# Reading a Minibinder's Interface with a TIR Domain

We start with a helical minibinder of 66 residues, resting its third helix against the target, a TIR domain-containing protein from SAR202 cluster bacterium JH545.

Target: MAKAGVRLFVSFEYDQDLQNARNFVTQARGRGYARPILDNSLNEERRSQDSAWMKKARHLIRGSDIVVIILGPDTHNAPGVAKEIQVAVELNKKIIQIRPQGSTYSGHPNLKSQVLVWRWKNLDPVLQPIPTTRQHR

Starting binder: DPVEVIELFEKLYKKAKKDGDLKALKKFKKQAKKFRKKVKDDKKARNQMQGIVQLFKVAIDDLKDQ

Structure prediction before any mutation:
């Protein structure tokens, strides 16, 4: 599996899903994904109101290949996630949404992108860069 | 303060995952879910235990998918 060089930005609701987001980063790093990016310095409300944080988030998303949304009970109401989704859409980034096994969390209301169960057999094929066959004529 | 119990589950997870011990992972997942219910009114502990249950779920799935 060609995982080297794929940069993941992890978006999540800070008050509920921080530990799941940390777990995702650790698991992804152990599977060879390039340093998954997680900024956990502020709670959810302050993240969305902090202009320095939003500038940093925009910079990190611009440098990422895929934005991963960790779905949880309050993701749909998370201002920081909504802002990060807005940036990812503006920058035309690939967005993947994942939910824990056994959960019934639906995708974020602002997104139509794929929702996957958090099972690495399912995630690894989707967390790949676009196949190079599309670049060949 | 449930910190000591949370740390114990983390140690149990690491060993059972390293050993590939599916039966232990399933047992510890079940025990972790029970403790998560016990701390449901402590938001910090509940969220930490949610993460620990997720660790067990993923490790179990990874072993099954090999």
């Amino acid at each position: 599996m060609a995982k080297a060089g794929v940069r993941l930005f992890v978006s999540f609701e800070y008050d509920q899903d921080l530990q799941n987001a940390r777990n995702f980063v650790t698991q992804a790093r152990g599977r060879g994904y390039a340093r998954p990016i997680l900024d956990n310095s502020l709670n959810e409300e302050r993240r969305s109101q902090d202009s320095a944080w939003m500038k940093k988030a925009r910079h990190l998303i611009r440098g990422s290949d895929i934005v991963v949304i960790i779905l949880g009970p309050d993701t749909h109401n998370a201002p920081g996630v909504a802002k990060e989704i807005q940036v990812a859409v503006e920058l035309n980034k690939k967005i993947i949404q994942i939910r824990p096994q056994g959960s019934t969390y639906s995708g974020h209301p602002n997104l139509k992108s794929q929702v996957l169960v958090w099972r690495w057999k399912n995630l690894d094929p989707v967390l790949q860069p676009i196949p190079t066959t599309r670049q060949h004529r | 303060d449930p910190v000591e119990v949370i740390e114990l589950f983390e140690k149990l997870y690491k060993k059972a995952k390293k050993d590939g011990d599916l039966k232990a992972l399933k047992k510890f997942k079940k025990q972790a879910k029970k403790f998560r219910k016990k701390v449901k009114d402590d938001k910090k502990a509940r969220n930490q235990m949610q993460g620990i249950v997720q660790l067990f779920k993923v490790a179990i799935d990874d072993l099954k998918d090999q």

Follow that helix along the surface. The binder's Asn47, Gly51 and Leu55 meet the target's Asp15, Gln16 and Asn23. Next, Gln54 and Val58 lie against the target's Trp118, while Lys57 reaches its Gln101. Finally, the binder's Asp61, Asp62 and Asp65 face a positive patch made of Arg31, Arg119 and Lys121.

Every structure here is a prediction, and every binding outcome is computed from those structures rather than measured. Each trial alters the best binder so far, the parent sequence, and is compared with it.

## Trial 1: Leu55Tyr

The binder's Leu55 packs against the target's Asn23. Putting tyrosine there is predicted to weaken binding sharply, and the binder has no reliable placement. The ring may be too bulky for this spot, so leucine stays.

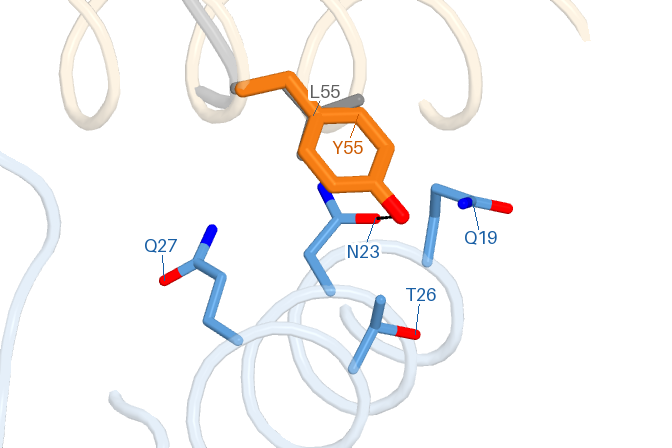
Leu55Tyr near the target's Gln19, Asn23, Thr26 and Gln27, with the old side chain gray, the new one orange and target residues blue. Only one of the repeated predictions is pictured each time, with dashes for its possible hydrogen bonds; the text counts only contacts that most of the models share.

## Trial 2: Arg46Ile

Arg46 of the binder only grazes the target's Gln16. With isoleucine, predicted affinity decreases. The new residue makes no lasting contact, and although some contacts appear elsewhere, the binder's Asp61 and Asp65 both lose the target's Arg119. That distant loss may explain the result, though its cause is unclear. We keep arginine.

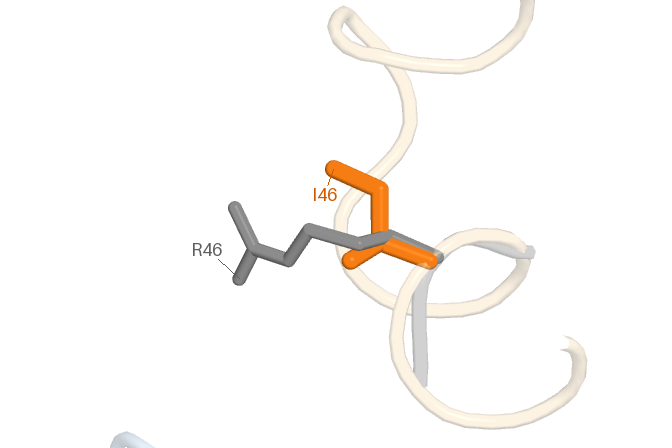
Arg46Ile, with no target residue close enough to draw.

## Trial 3: Gly51Ser

The binder's Gly51 hydrogen-bonds through its backbone to the target's Asn23. With serine, the modelled interface improves. Ser51 packs against the target's Gln19 and hydrogen-bonds to Asn20, so a small hydroxyl side chain seems to suit this amide-rich surface. Serine joins the parent sequence.

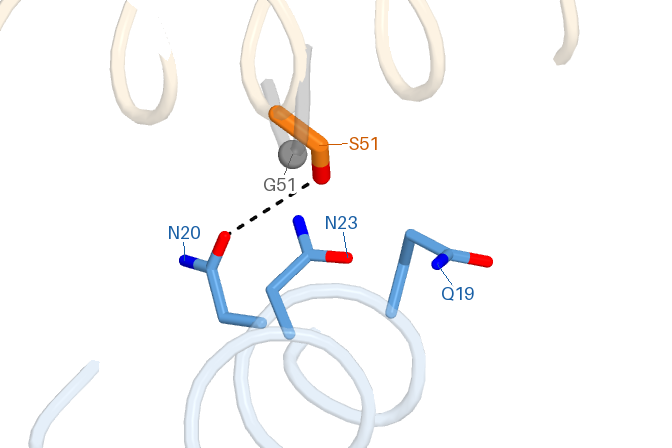
Gly51Ser beside the target's Gln19, Asn20 and Asn23.

## Trial 4: Val58His

Val58 rests on the target's Trp118. Histidine in its place is predicted to destabilize the complex severely, leaving no dependable binding arrangement. A larger, more polar ring probably fits poorly where valine offers a compact hydrophobic surface. Valine remains.

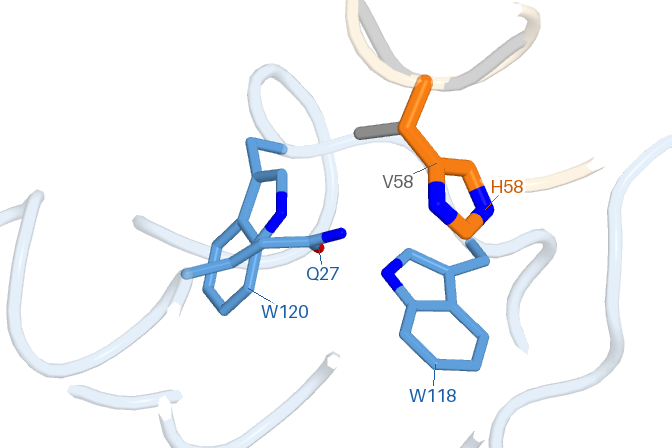
Val58His with the target's Gln27, Trp118 and Trp120.

## Trial 5: Gln50Leu

Gln50 has no consistent contact with the target. Swapping in leucine leaves predicted affinity essentially unchanged. Leucine finds no steady partner either, so its hydrophobic surface apparently goes unused, and the parent sequence stands.

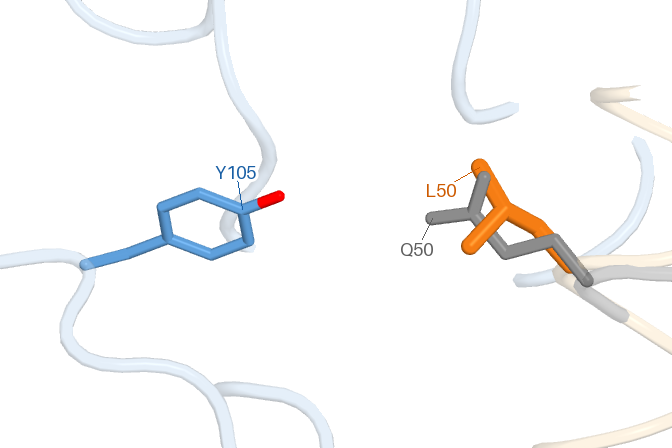
Gln50Leu near the target's Tyr105.

## Trial 6: Asp61Glu

In the parent sequence, Asp61 hydrogen-bonds to the target's Gln101 and packs against Arg119. Lengthening it to glutamate is computed to be unfavorable. Glu61 keeps both partners and adds a hydrogen bond to the target's Trp120 backbone, but the binder sits differently. Accommodating the longer side chain may cost more than that bond returns. We retain aspartate.

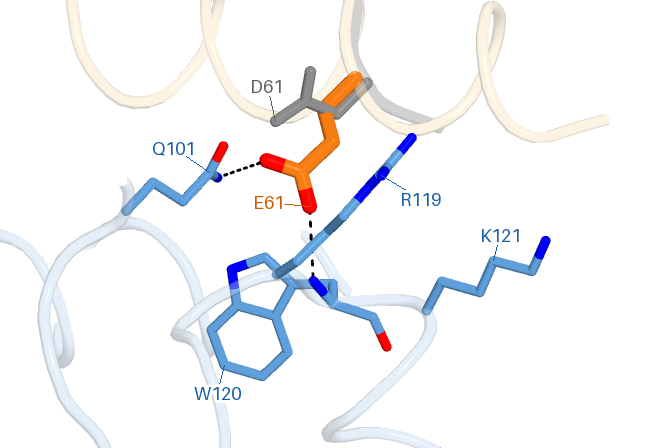
Asp61Glu among the target's Gln101, Arg119, Trp120 and Lys121.

## Trial 7: Ala45Pro

Ala45, in the binder's third helix, makes no regular target contact. With proline, the modelled interface is about as good as before, and this position still has no partner. Proline often disrupts helices, but may be tolerated this early in one. The substitution is not adopted.

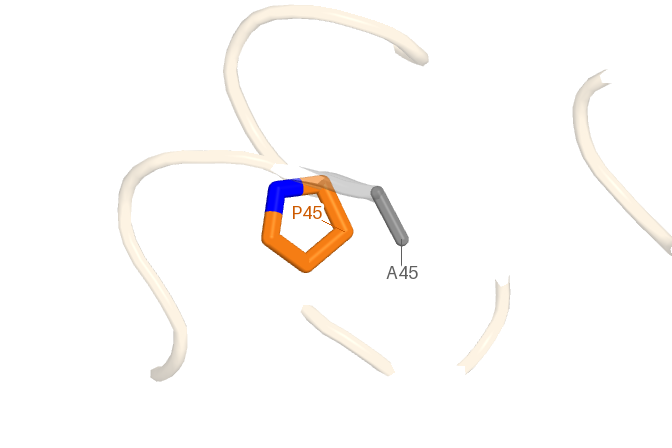
Ala45Pro, with no target residue within drawing range.

## Trial 8: Phe28Leu

Phe28 belongs to the binder's second helix and has no steady hold on the target. Leucine is computed to be roughly neutral. It makes no contact itself, yet the binder shifts: Gln50 and Gln54 find the target's Asn23 and Gln27, while Ser51 loses Asn20 and Gln54 leaves Pro100 and Gln101. These gains and losses perhaps cancel. Phenylalanine stays.

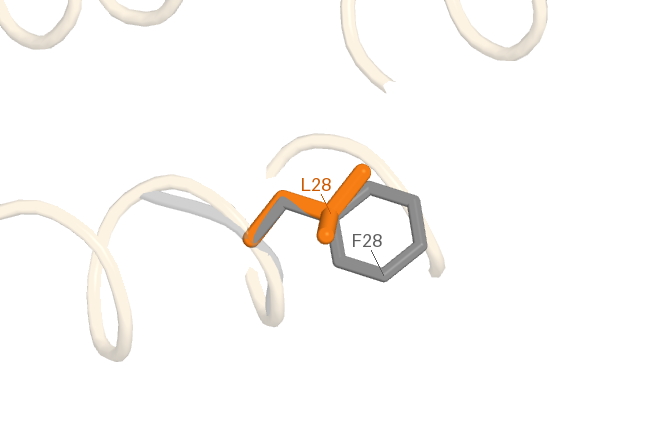
Phe28Leu, with no target residue near enough to show.

## Trial 9: Asp61Ala/Asp65Trp

Now two acids change together. Asp61 touches the target's Gln101 and Arg119, while Asp65 forms a salt bridge with Arg119 and packs against Lys121. Predicted affinity decreases steeply, and no convincing complex emerges. Removing negative charge opposite a positive patch is a plausible cause, as is tryptophan's bulk, but we cannot separate the substitutions. Neither is kept.

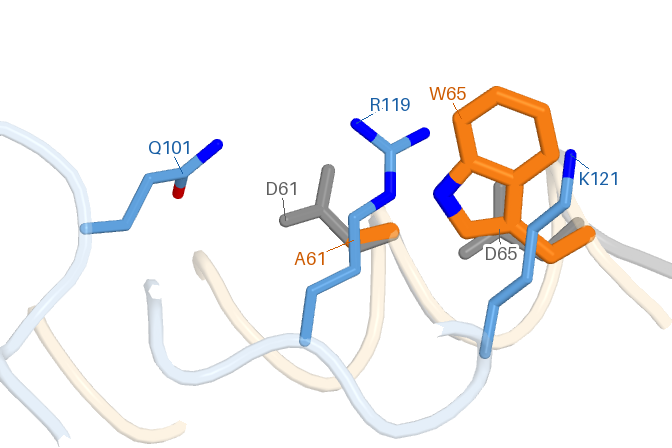
Asp61Ala/Asp65Trp facing the target's Gln101, Arg119 and Lys121.

## Trial 10: Asp65Gln

Here Asp65 alone, the partner of the target's Arg119 and Lys121, becomes glutamine. The modelled interface deteriorates markedly, and the binder's position becomes uncertain. Glutamine can hydrogen-bond but cannot form a salt bridge, which suggests that the charge matters. Aspartate keeps its place.

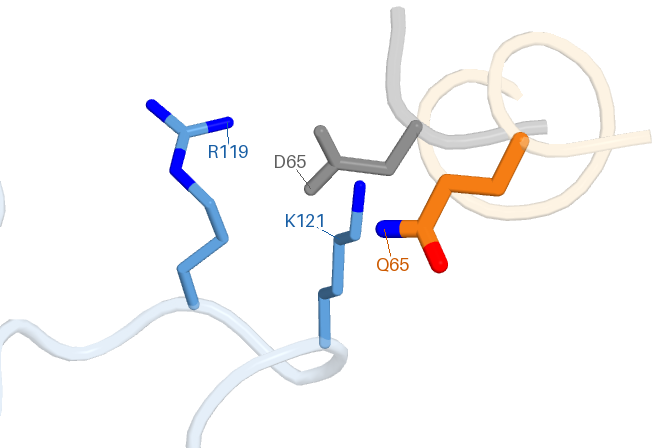
Asp65Gln beside the target's Arg119 and Lys121.

## Trial 11: Val58Ile

We return to Val58, on the target's Trp118, and add one carbon. Isoleucine is predicted to weaken binding. It still meets Trp118 and also reaches the target's Gln27, so lost contacts at this position are not the explanation. The space may simply fit valine better, and we keep it.

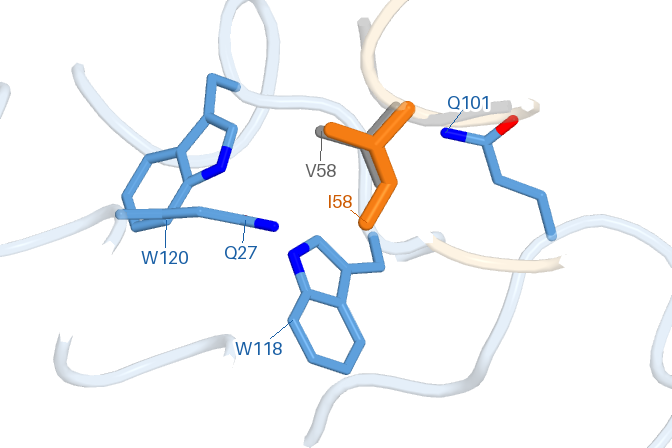
Val58Ile among the target's Gln27, Gln101, Trp118 and Trp120.

## Trial 12: Asp61Glu/Asp65Val

Both of these aspartates engage the target's Arg119, with Asp61 also touching Gln101 and Asp65 touching Lys121. The pair of substitutions is computed to be strongly unfavorable, with no trustworthy docking. Glu61 alone gave a smaller predicted loss, so valine probably adds to it by removing the salt bridge. Both are discarded.

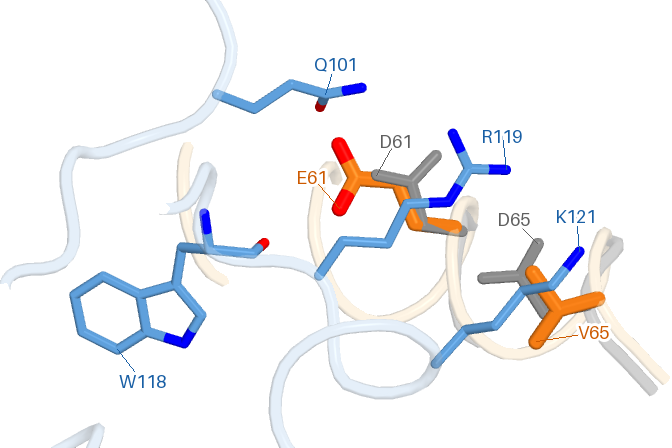
Asp61Glu/Asp65Val with the target's Gln101, Trp118, Arg119 and Lys121.

## Trial 13: Asp62Gln

In this parent sequence, Asp62 only brushes the target's Arg31 and Trp120. Glutamine is predicted to destabilize the complex greatly, and the binder finds no well-defined seat. Such light contacts hardly explain this, but charge acts at a distance, and Asp62 does form a salt bridge with Arg31 in the starting design. Aspartate stays.

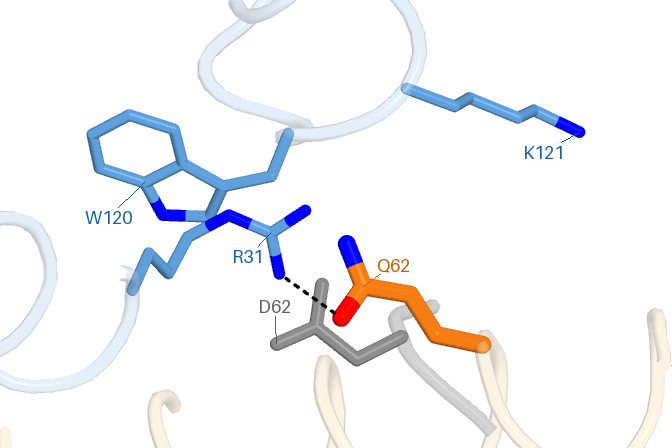
Asp62Gln near the target's Arg31, Trp120 and Lys121.

## Trial 14: Asp61Ser

Asp61, still against the target's Gln101 and Arg119, now becomes serine. Predicted affinity increases. Ser61 preserves both the hydrogen bond and the packing, so the contacts alone do not explain the gain. Taken with the glutamate result, it suggests that shortness matters more here than charge. We carry serine forward.

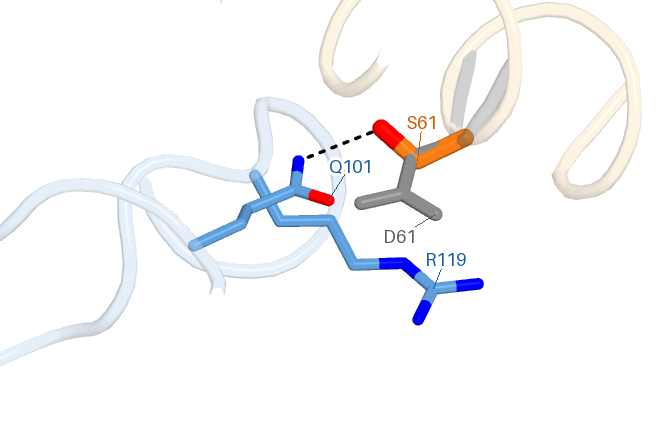
Asp61Ser beside the target's Gln101 and Arg119.

## Trial 15: Val58Asn

Asparagine is close in size to Val58, which packs on the target's Trp118, but it is polar. The modelled interface deteriorates substantially. The binder shifts, and Asn58 holds no stable contact. Alongside histidine and isoleucine, this points to a site that needs both compactness and hydrophobicity. Valine is retained.

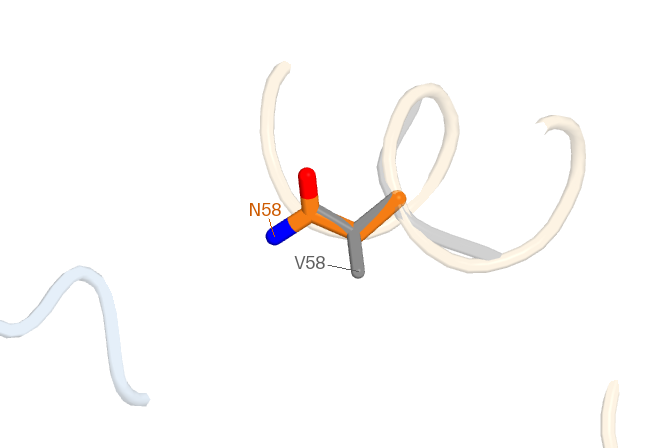
Val58Asn, with no target residue drawn.

## Trial 16: Asp62Arg

With Ser61 in place, Asp62 forms a salt bridge with the target's Arg31. Reversing its charge with arginine is predicted to weaken binding drastically, and no credible arrangement remains. Repulsion may contribute, but neutral glutamine fared badly too, so losing the short acidic side chain is the likelier common cause. We keep Asp62.

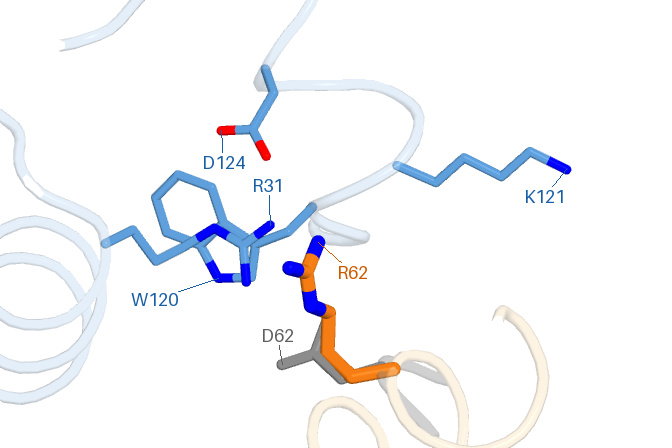
Asp62Arg with the target's Arg31, Trp120, Lys121 and Asp124.

## Trial 17: Gln50Arg/Lys57Tyr

Gln50 lacks a steady partner, while Lys57 packs on the target's Gln101 and hydrogen-bonds to its backbone. Together, the substitutions are predicted to stabilize the complex. Arg50 forms a salt bridge with the target's Asp17, hydrogen-bonds to Tyr105 and the Gln16 backbone, and packs against Pro73. Tyr57 lies on the target's Gln101 and Gly102, and the binder's Lys43 and Asn47 now rest on Gln16.

Arginine's reach and charge plausibly supply what leucine could not, though this trial cannot divide the credit between the substitutions. Both enter the parent sequence.

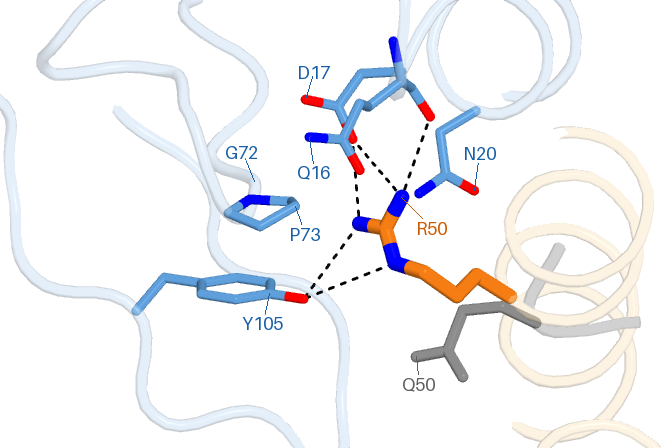
Gln50Arg among the target's Gln16, Asp17, Asn20, Gly72, Pro73 and Tyr105.

## Trial 18: Tyr57Asn

Tyr57 packs against the target's Gln101 and Gly102. With asparagine, predicted affinity barely moves. Asn57 packs on Gln101 and forms hydrogen bonds with it, while the binder's Gln54 gains a hydrogen bond to the Trp118 backbone and Val58 reaches Gln27. The aromatic ring thus seems dispensable, which hints, without proving, that Arg50 drives the preceding gain. Tyrosine stays.

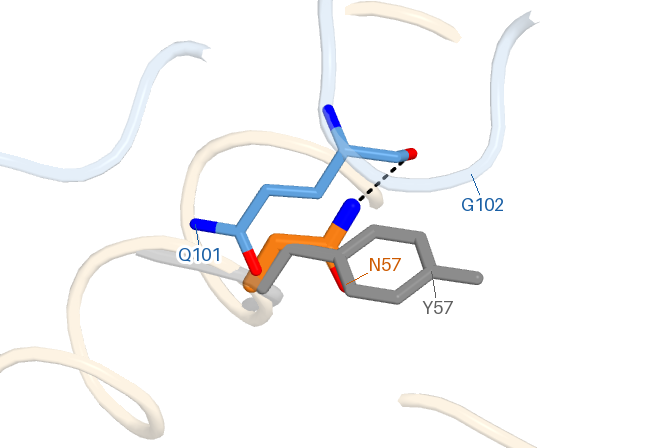
Tyr57Asn beside the target's Gln101 and Gly102.

## The resulting design

The best design is the one from trial 17, carrying Gln50Arg/Gly51Ser/Lys57Tyr/Asp61Ser. Its interface is confidently modelled, and its predicted affinity is far higher than the starting design's.

Final binder: DPVEVIELFEKLYKKAKKDGDLKALKKFKKQAKKFRKKVKDDKKARNQMRSIVQLFYVAISDLKDQ

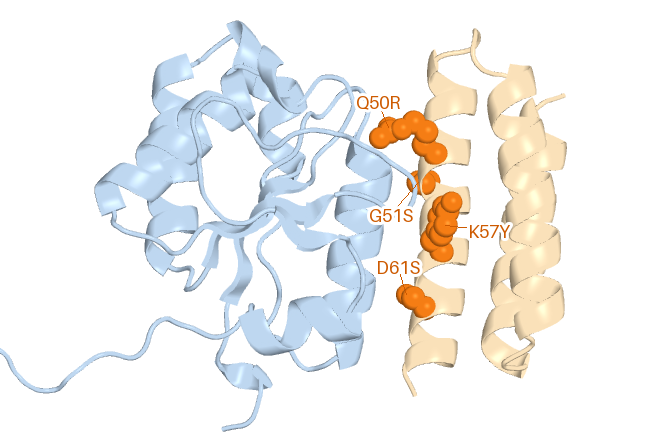
The whole final complex, with the target pale blue, the binder pale orange and side chains that differ from the start as orange spheres.

## What this target wants

The predictions favor one helix whose chemistry changes along its length. At one end, they favor long, positive Arg50 reaching the target's Asp17 and Tyr105, although it was only tested alongside Tyr57. Small, polar Ser51 sits by the target's Gln19, and Arg46 is preferred to isoleucine near Gln16.

In the middle, they favor compact hydrophobic side chains: Leu55 against the target's Asn23 and, most clearly, Val58 against Trp118. Gln54 also packs on Trp118 but was never varied. Position 57 accepts either tyrosine or asparagine beside the target's Gln101.

At the far end, they favor short, polar Ser61, with aspartates at 62 and 65 facing the target's Arg31, Arg119 and Lys121. They argue against a bulky ring at 55, anything larger or more polar than valine at 58, a longer side chain at 61, and giving up the negative charge at 62 or 65.